The starting design is a nanobody set against the ribonuclease P protein component of an unclassified Candidatus Saccharibacteria organism.

Target sequence: MLRHVNRFHGHGSLRYVYMRGQAIRSSQLTMKYIANPRRRHGRFSVVISKKVLKSAVKRNRVRRRIYEIVRLELPHIRGGFDVVIMVFSPEVLLMPHDDLRTAVKQLFSQAGLYK

Starting nanobody: EVQLLESGGGLVQPGGSLRLSCAASGFNFDIYGISWVRQAPGKGPEWVSGIYSIVDITYYADSVQGRFTISRDNSKNTLYLQMNSLRAEDTAVYYCARERLFATGSVRDPYYYDSRGQGTLVTVSS

The two are predicted to dock like this:
């Protein structure tokens, strides 16, 4: 599970990334991200709403799956970014792990987050 | 043929309210980030508010936070900006703008958007 130092929440922090950050979109996900050079560690937030998945249990499952992928990629990622991953598609719930990992890795690569 | 058409502007007294509309067609309105951007006479564009409808994310510039509310009517494919407690400094032409699929910069960068309407004028005056 991704450690708390690498996660963030709260309207102020998310709002800053939405307002100032760059955006990259795939078929199921949108990623907004911004450099934050004052922080040594990357911070990640996963956003999914009731409009996408009605069940809170299912939304939390999708969050856990994406956070685990982030945890596995973290050694290869540059520090000093705040990243929001927005889930737009309920099919993410049923995506095989390797497909979801590939989708997240593609966003990270396009954003230049890898070392 | 992406189309965005703003309406609902007009003359209003300070402290008053106004609701702007943005009729959208030619794209999936739910999945794009969409913003209201305004431009006062003789000034550059100013980002006002944004929405990602499908994920229930709305966000606002500090200058309008608590006074303006962005929303969507799912049945009409229409975006709204409810503007309350209007001030003289809110006078501007208001545009709705669609976020590019691969946007660089930020919501404050005009290049962040690939489409906008012709705008609707809001005048706040005594």
């Amino acid at each position: 599970m991704l450690r708390h130092v690498n996660r963030f929440h709260g309207h102020g922090s998310l709002r800053y990334v939405y307002m100032r950050g760059q955006a990259i979109r795939s078929s199921q996900l949108t990623m907004k991200y911004i450099a934050n050079p004052r922080r040594r560690h990357g911070r990640f937030s996963v956003v999914i709403s009731k409009k996408v998945l009605k069940s809170a249990v299912k939304r939390n499952r999708v969050r856990r799956r994406i956070y685990e992928i982030v945890r596995l990629e973290l050694p290869h990622i540059r520090g000093g970014f705040d990243v929001v991953i927005m889930v737009f598609s309920p099919e993410v719930l049923l995506m095989p792990h390797d497909d979801l990992r590939t989708a997240v890795k593609q966003l990270f690569s396009q954003a230049g987050l890898y070392k | 043929e992406v189309q965005l058409l703003e309406s609902g502007g007009g003359l209003v007294q300070p402290g008053g309210s106004l609701r702007l509309s943005c009729a959208a067609s030619g794209f999936n309105f739910d999945i794009y980030g969409i913003s209201w951007v305004r431009q006062a006479p003789g000034k550059g564009p100013e980002w006002v508010s944004g929405i990602y409808s499908i994920v229930d994310i709305t966000y606002y510039a500090d200058s309008v936070q608590g006074r303006f509310t962005i929303s969507r009517d799912n049945s009409k494919n229409t975006l709204y900006l409810q503007m309350n407690s209007l001030r003289a400094e809110d006078t501007a032409v208001y545009y709705c703008a669609r976020e590019r699929l691969f946007a660089t910069g930020s919501v404050r960068d005009p290049y962040y958007y690939d489409s906008r309407g012709q705008g609707t004028l809001v005048t706040v005056s005594s």

Numbering runs sequentially along each chain, not by an antibody scheme. The binder's CDR2 loop lays Tyr52, Ile54, Val55 and Ile57 across a largely hydrophobic surface that includes target Tyr18, Met86 and Phe88. CDR3 follows the target from Met19 to Arg25, CDR1 also meets Arg25, and the framework reaches target Arg15 and Met19. All structures and binding changes here are computed, not measured.

Q: What is the expected affinity change for the I31Q/D56Y variant?

A: A large decrease. In the parent sequence, the best design so far, binder Ile31 makes a backbone hydrogen bond to target Arg25, and binder Asp56 forms a salt bridge with target Lys51. Tyrosine cannot supply that charge, which may contribute, but the variant has no reliable pose.

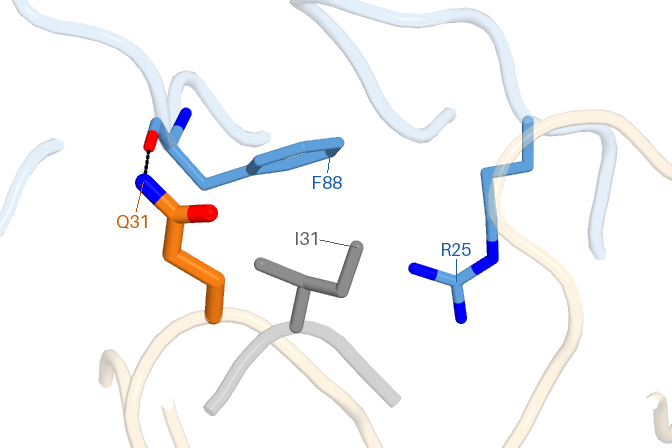
I31Q near target Arg25 and Phe88, with the old side chain gray, the new one orange and target residues blue. Each close-up shows one of several predicted models, with close polar atoms joined by dashes; some don't hold up in repeat predictions, and the text doesn't count them.

Q: Is the I31D/F102T variant predicted to be a stronger binder?

A: No, a weaker one. Binder Phe102 normally rests against target Ile24, which a small threonine would probably cover less well. Aspartate at position 31 might seem to suit target Arg25, but the variant's placement is too uncertain to tell.

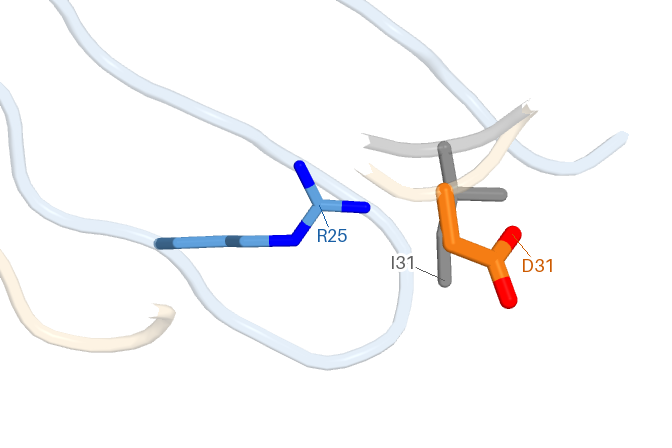
I31D beside target Arg25.

Q: Might the V55L variant be expected to bind the target more poorly?

A: No; it should bind better. Valine and leucine both lie against target Met86 and Phe88, so the longer leucine plausibly fills the same hydrophobic patch more snugly. V55L joins the parent sequence.

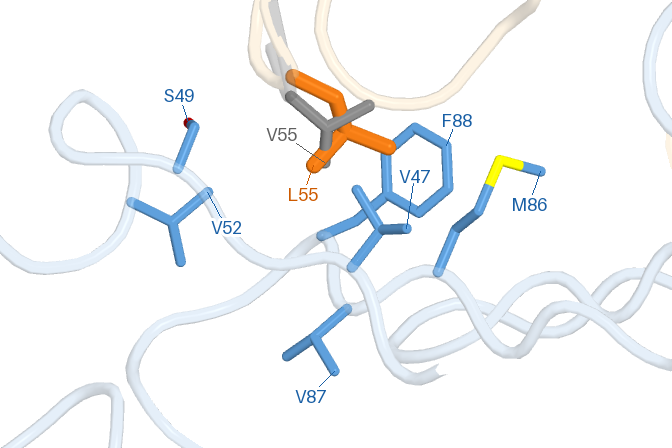
V55L among target Val47, Val52, Met86 and Phe88.

Q: Would L101Y with A103T leave the nanobody binding any differently from the parent sequence?

A: Yes, more strongly, by prediction. Binder Tyr101 keeps leucine's contact with target Arg25 and adds a hydrogen bond to the backbone of target Ser27. Binder Thr103 settles against target Ala23, which alanine only grazes. Either gain could be responsible, and both mutations are carried forward.

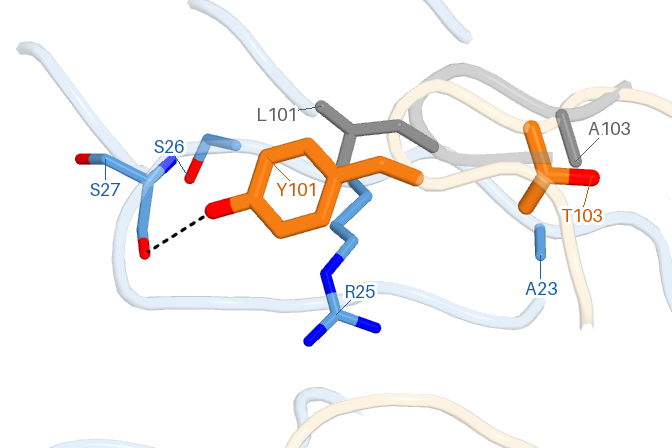
L101Y and A103T alongside target Ala23, Arg25 and Ser27.

Q: How is affinity expected to change with Y52R, S53D and Y112S?

A: It should fall sharply. In the parent sequence both tyrosines hydrogen-bond to target Lys32, and Ser53 makes a backbone hydrogen bond to target Lys51. An arginine near Lys32 could be repelled, though no dependable pose emerges to support that idea.

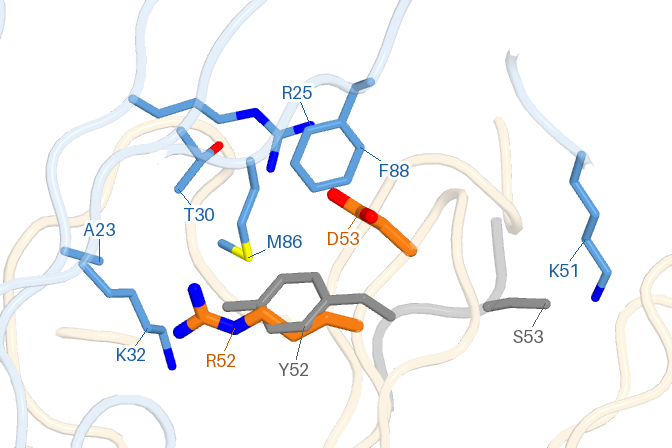
Y52R and S53D, laid onto the earlier design's pose, near target Lys32, Lys51 and Met86.

Q: Is the Y52L variant modelled as a stronger binder?

A: No, as a far weaker one. Binder Tyr52 hydrogen-bonds to target Lys32 and presses against it, Met86 and Phe88. Leucine reaches only target Tyr18 and Met86, while binder Leu55 loses its hold on target Met86 and Phe88. The tyrosine seems to help seat the surrounding loop.

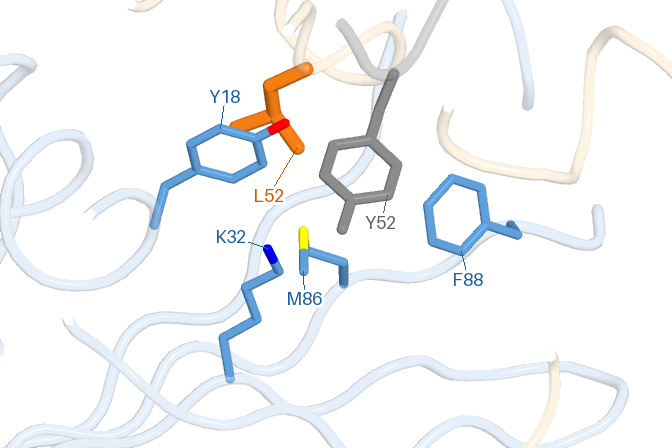
Y52L with target Tyr18, Lys32, Met86 and Phe88.

Q: Might the Y32A/L55Y/Y101R variant bind more poorly?

A: Yes, much poorer binding is expected. Binder Tyr55 touches more of the target than leucine does and hydrogen-bonds to the backbone of target Val47 and Val87. However, binder Arg101 loses the bond to target Ser27 and merely brushes the like-charged Arg25, while binder Ala32 gives up a faint contact there. New contacts in one place need not improve the whole.

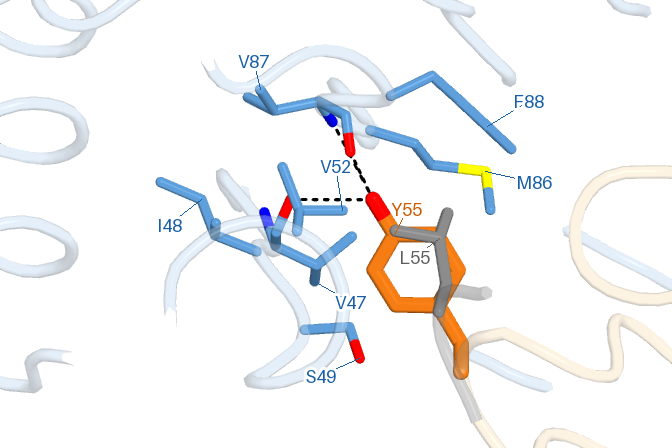
L55Y amid target Val47, Ile48, Ser49, Met86, Val87 and Phe88.

Q: Would I57Y make the nanobody bind any differently?

A: Yes, it is predicted to bind far more weakly. Like isoleucine, the tyrosine leans on target Tyr18, and it adds a hydrogen bond to the backbone of target Arg15. Binder Gln65 loses its bond to that arginine, but other contacts form, so the contacts do not explain so large a drop.

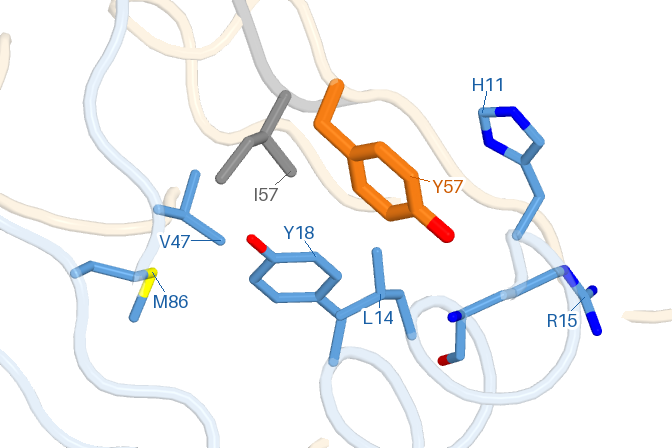
I57Y near target His11, Leu14, Arg15 and Tyr18.

Q: What affinity change is expected for the Y52Q variant?

A: A large decrease. Glutamine can hydrogen-bond but lacks the ring that meets target Lys32, Met86 and Phe88, and the variant cannot be placed reliably. Taken with Y52L, this suggests that neither polarity nor hydrophobicity alone replaces tyrosine.

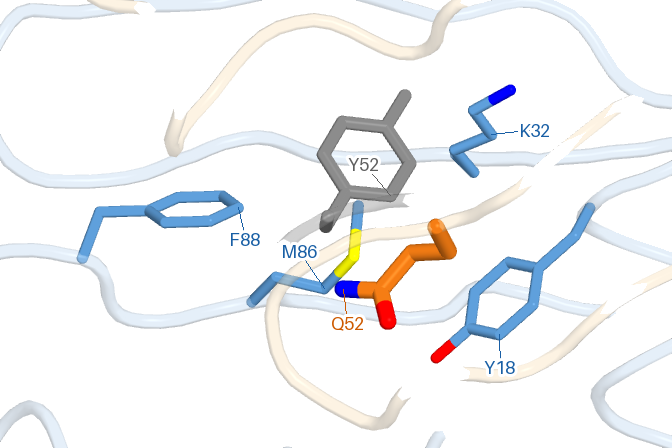
Y52Q facing target Tyr18, Lys32, Met86 and Phe88.

Q: Is the T103S/T104S/V107P variant a stronger binder?

A: No, it is predicted to be weaker. With serine, binder position 103 only skims target Ala23, and position 104 loses its light touch there. Proline keeps valine's contact with target Met19 but lacks a backbone NH and restricts the loop. Looser packing or altered loop shape could be the cause.

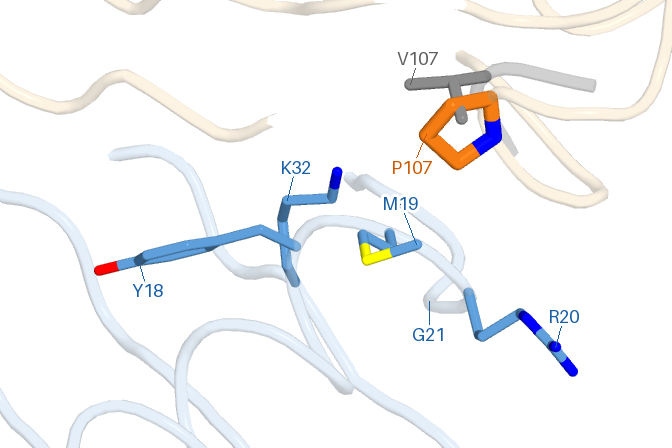
V107P beside target Met19, Arg20 and Gly21.

Q: Might Y32W, I54F and D56W together be expected to weaken binding?

A: Yes, greatly. In the parent sequence, Tyr32 grazes target Arg25, Ile54 fits against target Val52 and Phe88, and Asp56 pairs with target Lys51. The larger rings remove that charge pair and may crowd the interface, although the variant yields no trustworthy pose.

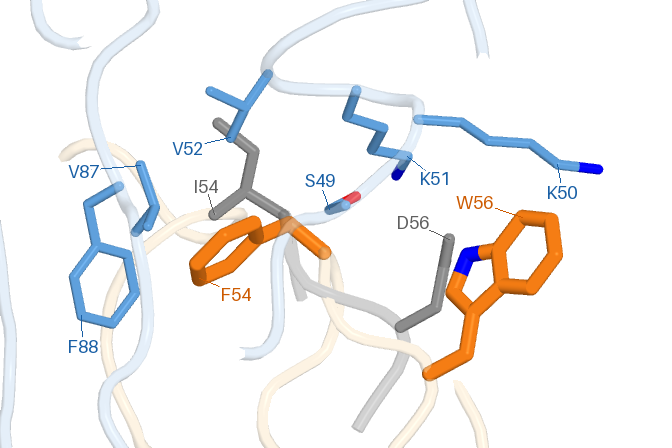
I54F and D56W near target Ser49, Lys51, Val52 and Phe88.

Q: Would the I57L/Y101K/T104S variant bind any differently from the parent sequence?

A: Yes, far more weakly, as computed. The original residues contact target Tyr18, Arg25 and, faintly, Ala23, respectively. The new arrangement is uncertain, but lysine, like the earlier arginine, would put a positive charge beside target Arg25.

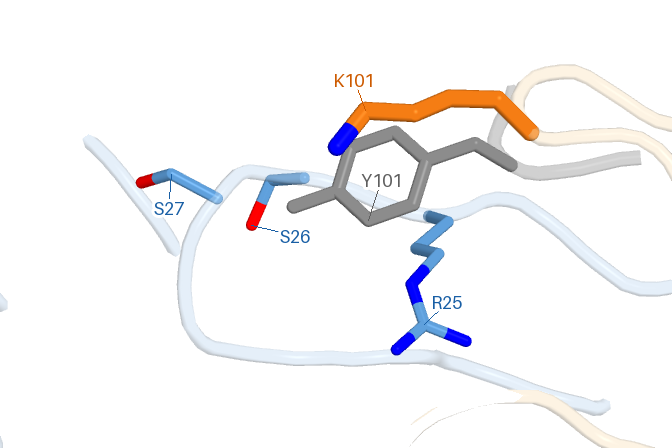
Y101K, laid onto the earlier design's pose, by target Arg25, Ser26 and Ser27.

Q: Might the I31L/L55R/S106Y variant bind the target more poorly?

A: Yes, far poorer binding is expected. Arginine brings a charge to where leucine covers target Met86 and Phe88, a plausible penalty. Without a credible pose, its effect cannot be separated from those at binder position 31, by target Arg25, or 106, by target Arg20.

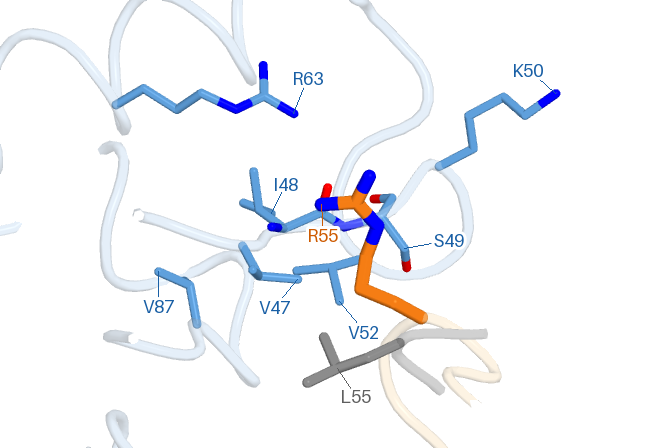
L55R, laid onto the earlier design's pose, near target Val47, Ser49, Lys50 and Arg63.

Q: What is the expected affinity change for I57Y combined with T103S?

A: A large decrease. Binder Tyr57 again meets target Arg15 and Tyr18, and binder Ser103 trades packing against target Ala23 for a backbone hydrogen bond. Binder Tyr52 also stops resting on target Lys32. Since I57Y fares badly alone, it is the likelier cause.

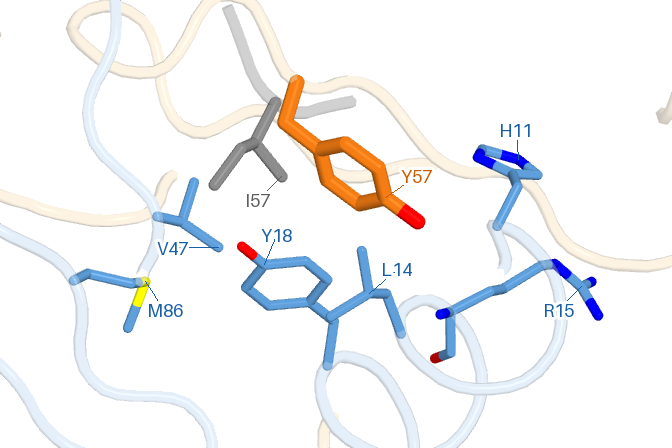
I57Y among target Arg15, Tyr18, Val47 and Met86.

Q: Is the F29A/I31P/S106G variant predicted to be a stronger binder?

A: Yes, stronger. Binder Pro31 keeps the backbone hydrogen bond to target Arg25 and gains contact with target Phe88. Binder position 29 stays off the interface, and 106 stays at its fringe. Binder Glu99 and Arg100 now engage target Arg25, though they also do so in some variants predicted to be weaker. Some contacts lapse, including the hydrogen bond from binder Tyr52 to target Lys32. No single mutation can be credited, and all three are kept.

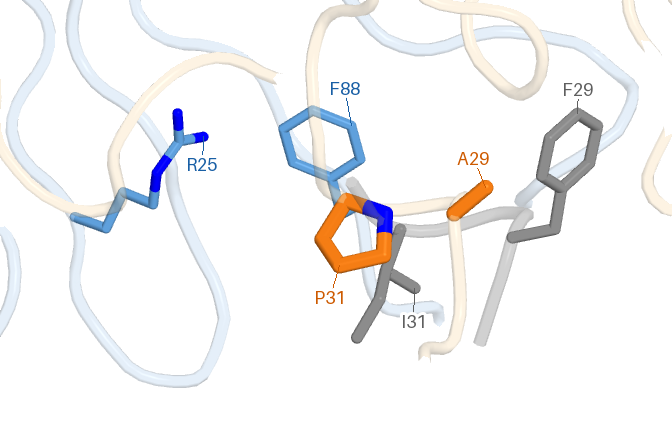
I31P and F29A with target Arg25 and Phe88.

The best design carries F29A, I31P, V55L, L101Y, A103T and S106G, and is predicted to bind far better than the start.

Final sequence: EVQLLESGGGLVQPGGSLRLSCAASGFNADPYGISWVRQAPGKGPEWVSGIYSILDITYYADSVQGRFTISRDNSKNTLYLQMNSLRAEDTAVYYCARERYFTTGGVRDPYYYDSRGQGTLVTVSS

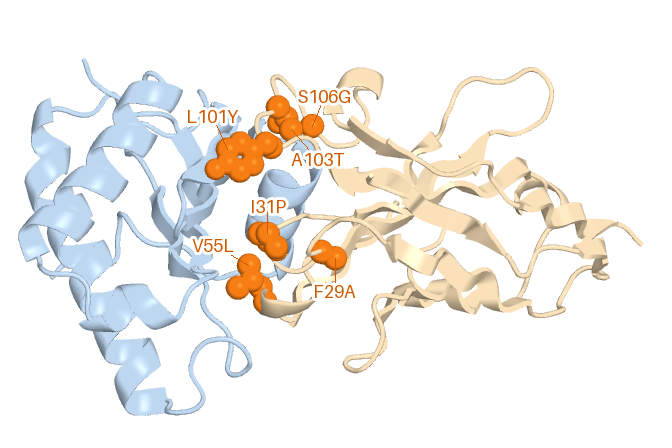
The whole final complex, with the target pale blue, the binder pale orange and side chains that differ from the start as orange spheres.

Against this target, the predictions favor a closely fitted CDR2: tyrosine at binder position 52 against target Lys32 and Met86, leucine at 55, and isoleucine at 54 and 57. They also favor surrounding target Arg25 with binder Pro31, Glu99 and Tyr101, while binder Phe102, Thr103 and Val107 meet target Ile24, Ala23 and Met19. Acidic binder residues at 56 and 62 complement target Lys51 and Arg15, although neither is tested alone.

The clearest things to avoid are leucine or glutamine at binder position 52 and tyrosine at 57. Less certainly, since the evidence comes from combined mutations, the predictions disfavor positive charge at 55 or 101, large rings at 54 through 56, and smaller side chains at 102 and 103.